# Nanobody recognition of a tetratricopeptide repeat protein

The target was a tetratricopeptide repeat protein from Cellvibrionaceae.

Target sequence: MELKILIEEADRFYKLGLLSDAEGKYRKIIEKYPDYYEAWLKMGNIFIRTDQLDAAVLAYETCTAQAPEDVRCWNNLALARVKQGVHTLDNGKSKVLVGTQAYMDLDEFQVKLIKILSSE

Starting nanobody, numbered sequentially along the chain: QVQLVESGGGLVQAGGSLRLACIASGRTSSLKVAAWFRQAPGKEREFVAAILLILGITYYGESVKGRFTISRDNAKNTVYLQMNRLKPEDTAVYFCAARRSHLGPIDKPSKYDFWGQGTQVTVSS

The predicted pose of the binder on its target:
Amino acid sequence: MELKILIEEADRFYKLGLLSDAEGKYRKIIEKYPDYYEAWLKMGNIFIRTDQLDAAVLAYETCTAQAPEDVRCWNNLALARVKQGVHTLDNGKSKVLVGTQAYMDLDEFQVKLIKILSSE
Amino acid sequence: QVQLVESGGGLVQAGGSLRLACIASGRTSSLKVAAWFRQAPGKEREFVAAILLILGITYYGESVKGRFTISRDNAKNTVYLQMNRLKPEDTAVYFCAARRSHLGPIDKPSKYDFWGQGTQVTVSS
Repeated sequence: MELKILIEEADRFYKLGLLSDAEGKYRKIIEKYPDYYEAWLKMGNIFIRTDQLDAAVLAYETCTAQAPEDVRCWNNLALARVKQGVHTLDNGKSKVLVGTQAYMDLDEFQVKLIKILSSE
Repeated sequence: QVQLVESGGGLVQAGGSLRLACIASGRTSSLKVAAWFRQAPGKEREFVAAILLILGITYYGESVKGRFTISRDNAKNTVYLQMNRLKPEDTAVYFCAARRSHLGPIDKPSKYDFWGQGTQVTVSS
């Protein structure tokens, strides 16, 4: 009963796009009901929407450990890790001069990763 | 390659408060969870509290929930345990522990990679 009320509150904020408030509500669910894996999934989704990729990966990894049969946990984890790869290549590009072959090679590979993300 | 040092223990009257600190040094960037355990004489080590270092999510043992608060200061590589409304049964050696994995049971000592030497907390009536 108490869990259902907490879920309804968190989902309401999430649907309204009030992501900071939704995150706070899902955190309370996780602290009280750590095995409720859907809260970890929602936390991951919020972290993606707020560009917190490392936190998203940790949340989705917890989701996959608790519910290995739920395809959403695995798919979202994989997408989050590809996004981390895109950021890695941003960092690499910042360490080389624009216009060099090294820069263009990193950029070409990054474009391929971005295409994978957009074909979702 | 990680050292944990506890401080803040001591003697306090029942109803009082203490704040423990655990300072981590070495390769601390790999740590994902920090926790406090306690061991009273003649008893097994008991889970007190844990914190997920990146997410800030906290867990508490039932005997301390509502009285103790775990927190972190990532800039100082320090984890705190604020202990309020202390009882004689809280008397124990308090150990700081840390681990590299955020997965698996939070309350099992065998899941922790690094341990401090402990600090004594004594609560008198």

All structures and binding outcomes described here were computed, and none was tested by experiment.

## CDR2 and CDR1 at target E31 and L58

The first design made the edit Y59F in CDR2, where the tyrosine had rested against P34 in a target loop. This was predicted to boost binding, and the design became the running best. The phenylalanine kept that contact and reached target I30 and E31, while binder I57 gained a contact with target R27. Losing the hydroxyl probably let the ring settle closer to the nonpolar surface around I30.

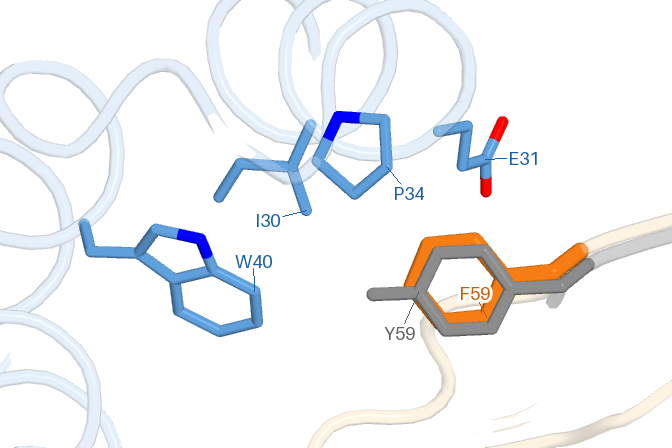
Y59F near target I30, E31, P34 and W40, with the old side chain in gray, the new one in orange and target residues in blue. Dashes in these pictures mark polar contacts in a single prediction; a bond that most other predictions lack is treated as absent in the text.

Next door, T58S replaced a threonine that hydrogen-bonded to target E31 through both backbone and side chain. Predicted binding was essentially unchanged, so the threonine stayed. The serine only grazed E31, and binder F59 and L103 lost their contacts with target E31 and T62, respectively. These losses cost surprisingly little, suggesting that the threonine's hydrogen bonds were not essential.

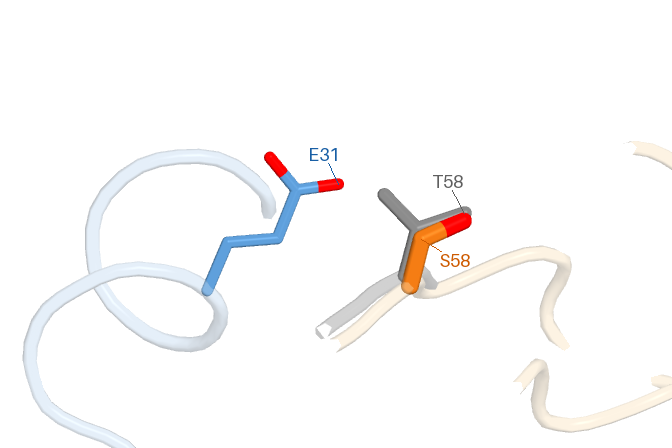
T58S beside target E31.

In CDR1, K32R exchanged a lysine that lay against target L58. The edit was predicted to boost binding and joined the running best. Arginine touched the same leucine, so the contacts did not explain the gain. Its broad, flat guanidinium group may have covered the leucine better while preserving the positive charge.

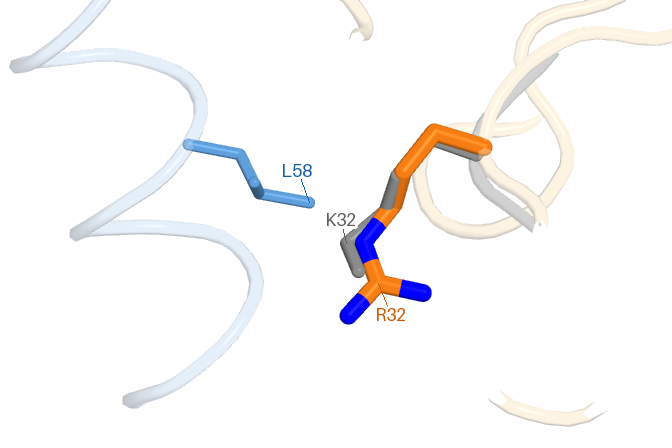
K32R beside target L58.

F59Y put the hydroxyl back on the CDR2 ring that touched target I30, E31 and P34. The reversal was predicted to diminish binding and was dropped. Tyrosine again reached only P34, and binder L52 lost contact with target W40. Together with the first design, this suggested that the site suited a wholly nonpolar ring.

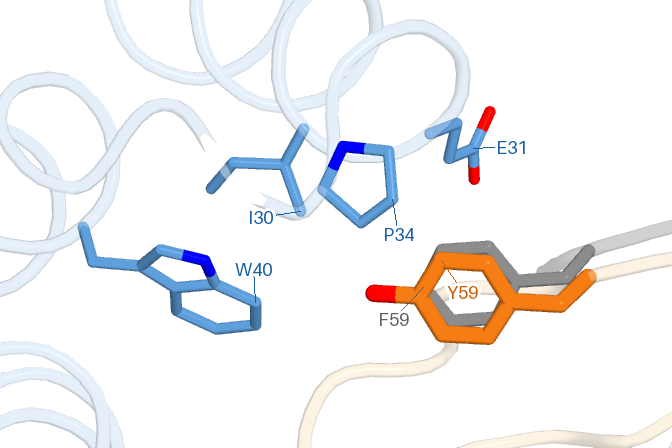
F59Y with target I30, E31, P34 and W40.

I54V shortened a CDR2 isoleucine that leaned on target L58. It made no appreciable difference to predicted binding and was not adopted. Valine touched both A55 and L58 of the target, so either branched, hydrophobic side chain appeared adequate for this patch of helix.

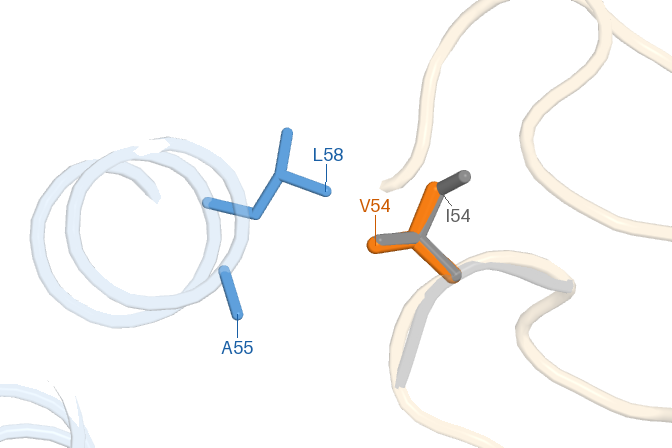
I54V against target A55 and L58.

## CDR3 and its neighbors along target L58 to T62

H102S removed a CDR3 histidine that sat against target L58 and E61, hydrogen-bonding to the backbone of the first and also to the second. This edit was predicted to diminish binding sharply and was discarded. No reliable bound arrangement emerged. Serine was probably too short to span the two partners, and it lacked the ring's packing surface.

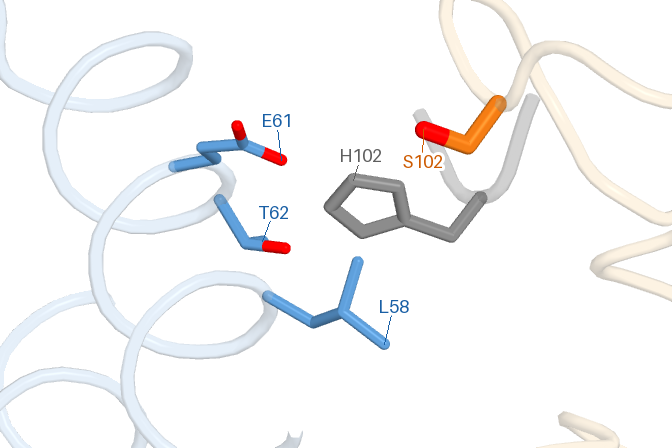
H102S laid onto the earlier design's pose, with target L58, E61 and T62.

The next design, F59T + L103T, altered two loops. Binder F59 had touched target I30, E31 and P34, and L103 in CDR3 had touched target T62. The pair was predicted to diminish binding greatly, and neither edit was kept. The nanobody could not be placed with confidence. Both edits traded a large hydrophobic group for a small polar one, plausibly weakening the packing, but their separate effects remained unknown.

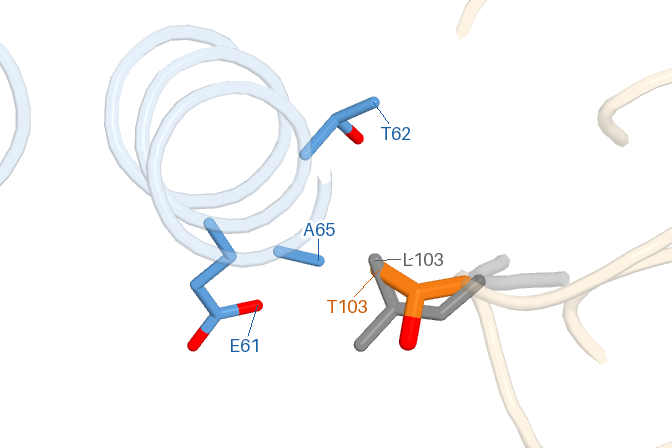
The L103T edit near target E61, T62 and A65.

R32E reversed the charge of the CDR1 residue lying on target L58. A steep drop in binding was predicted, and arginine was retained. Glutamate scarcely reached the leucine. Binder T58 also lost a hydrogen bond to target E31, and binder F59 slipped off target I30 and E31. Arginine, lysine and glutamate thus ranked in that order, consistent with a preference for a long, positive side chain, although no salt bridge was seen.

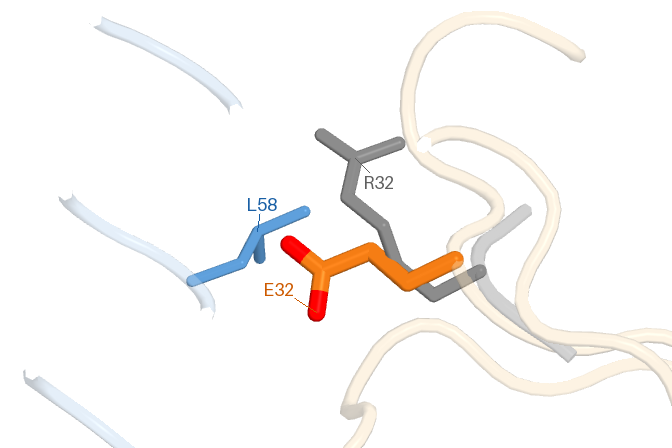
R32E beside target L58.

H102V placed a branched, nonpolar residue where the CDR3 histidine had packed against and hydrogen-bonded to target L58 and E61. Valine was predicted to diminish binding severely, leaving the running best unchanged. Again, the modelling gave no trustworthy pose. Since neither a small polar nor a small hydrophobic residue could stand in, the site probably needed histidine's combination of reach, flat surface and hydrogen bonding.

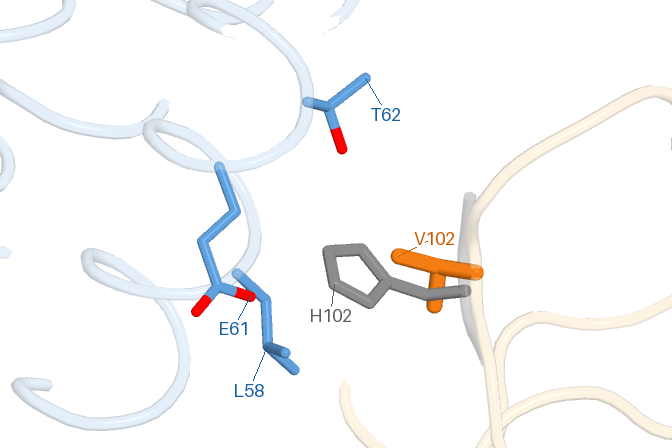
H102V superimposed on the earlier design's pose, with target L58, E61 and T62.

## The surface around target W40

I54K + L55P changed adjacent CDR2 residues. Binder I54 had touched target L58, while binder L55 had nestled among the target's hydrophobic residues, including F47 and A55, and formed a backbone hydrogen bond to target R27. The combination was predicted to diminish binding drastically and was set aside. It yielded no dependable complex. Lysine brought charge to a nonpolar patch, and proline restricts the backbone and lacks an amide hydrogen, so either or both could have been responsible.

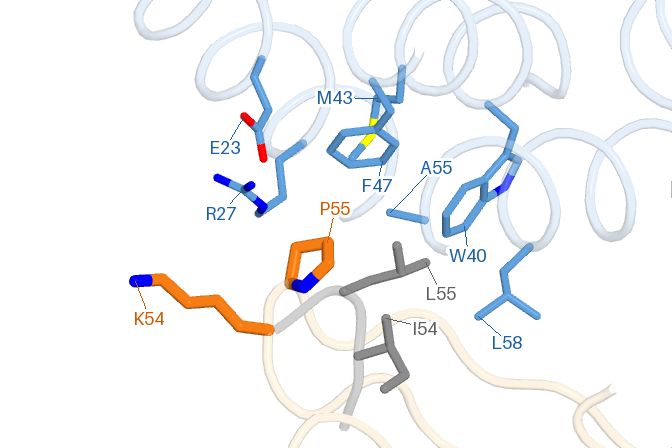
I54K + L55P among target E23, R27, W40, M43, F47, A55 and L58.

L52M swapped a CDR2 leucine that rested on target W40. Predicted binding held about level, and leucine remained in the running best. Methionine made the same contact, suggesting that the tryptophan accepted either hydrophobic partner of roughly this size.

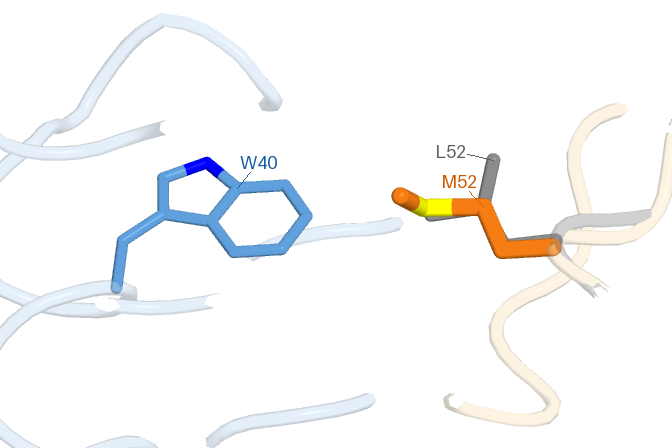
L52M against target W40.

In CDR3, I106Y replaced an isoleucine with no consistent target contact. The design was predicted to boost binding and became the running best. Tyrosine only brushed target W40, too lightly to account clearly for the gain. An effect on the shape of the loop was possible.

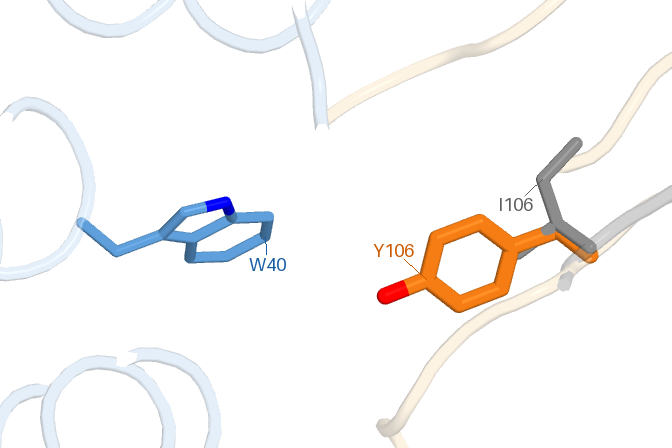
I106Y near target W40.

I54V + L55F then revisited CDR2. In the running best, binder I54 touched target A55 and L58, and binder L55 touched those two and F47 while its backbone bonded to target R27. Together the edits were predicted to boost binding, and both were carried forward.

Valine kept the isoleucine's contacts. Phenylalanine preserved the backbone bond and lay against target W40, F47, L58 and A59, although binder F59 lost touch with target P34. Because I54V alone had been neutral in an earlier background, the likelier source of the gain was the larger ring filling this hydrophobic site, though L55F was never tried alone.

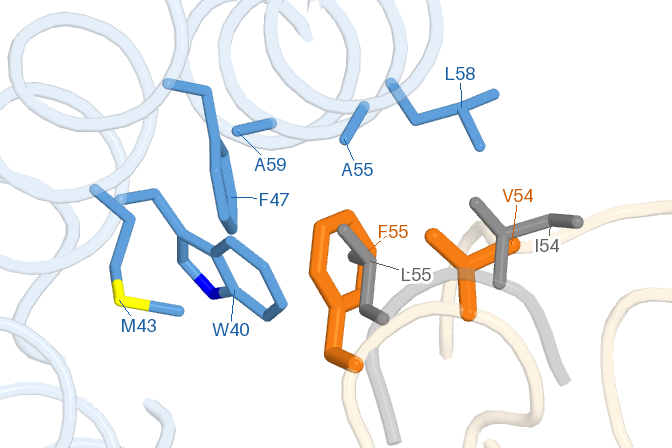
I54V + L55F with target W40, M43, F47, A55, L58 and A59.

## CDR2 along the target helix bearing R27 and E31

I57T edited a binder isoleucine that contacted target R27, I30, E31 and W40. The change was predicted to diminish binding substantially and was not retained. Threonine still reached the three helix residues but lost W40. A shorter, more polar side chain probably left the tryptophan poorly covered.

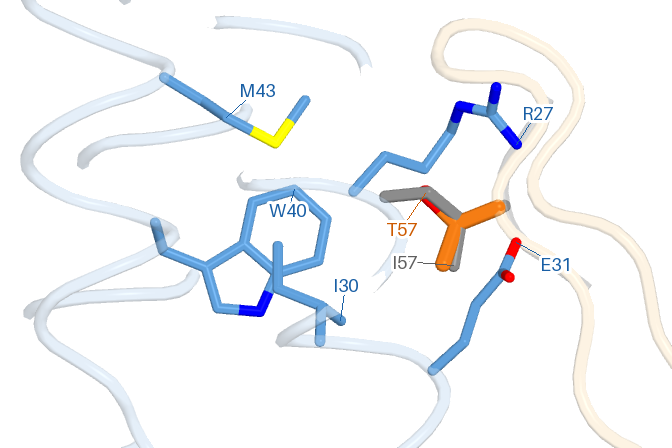
I57T among target R27, I30, E31, W40 and M43.

T58D replaced the binder threonine that made two hydrogen bonds to target E31. Aspartate was predicted to diminish binding heavily, so threonine stayed. The backbone bond survived, but the side-chain bond gave way to two negative charges in close proximity. Since serine had been tolerated despite losing the bonds, repulsion was the more likely cause.

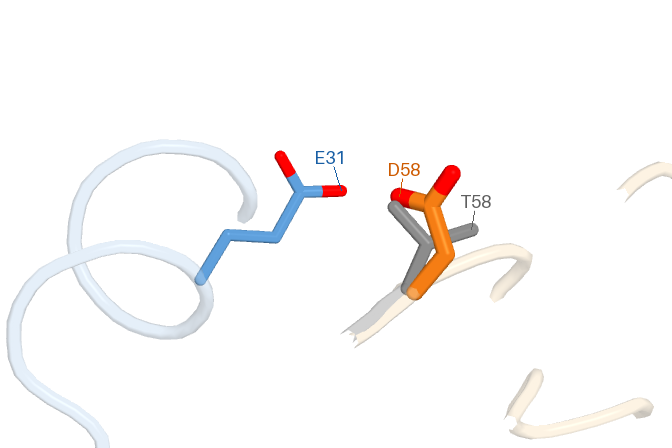
T58D beside target E31.

## The interface as a whole

The best design overall carried K32R + I54V + L55F + Y59F + I106Y. It had a confidently modelled interface and was predicted to bind far better than the starting nanobody.

Final sequence: QVQLVESGGGLVQAGGSLRLACIASGRTSSLRVAAWFRQAPGKEREFVAAILLVFGITFYGESVKGRFTISRDNAKNTVYLQMNRLKPEDTAVYFCAARRSHLGPYDKPSKYDFWGQGTQVTVSS

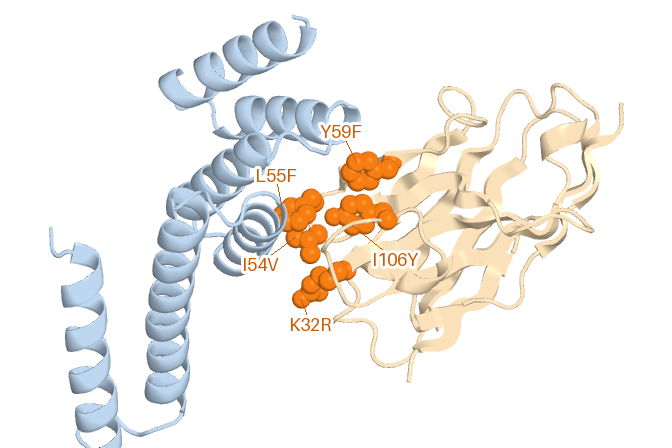
The final complex, with the target in pale blue, the binder in pale orange and side chains that differ from the start as orange spheres.

The predictions favored a hydrophobic CDR2 spread across target I30, W40, F47, A55 and L58. That meant leucine or methionine at binder position 52, valine or isoleucine at 54, probably phenylalanine at 55, isoleucine at 57 and phenylalanine rather than tyrosine at 59. Binder position 58, facing target E31, accepted the small, neutral threonine or serine.

Outside CDR2, the predictions favored binder H102 bridging target L58 and E61, arginine at binder position 32 and, for less evident reasons, tyrosine at 106. Binder L103 covered target T62 and A65, but its importance was never isolated.

The edits to avoid, by the same predictions, were acidic residues at binder positions 32 and 58, small replacements for H102, and threonine at 57. Lysine at 54 with proline at 55 was also disfavored, as were threonines at both 59 and 103, though each was tested only as a pair.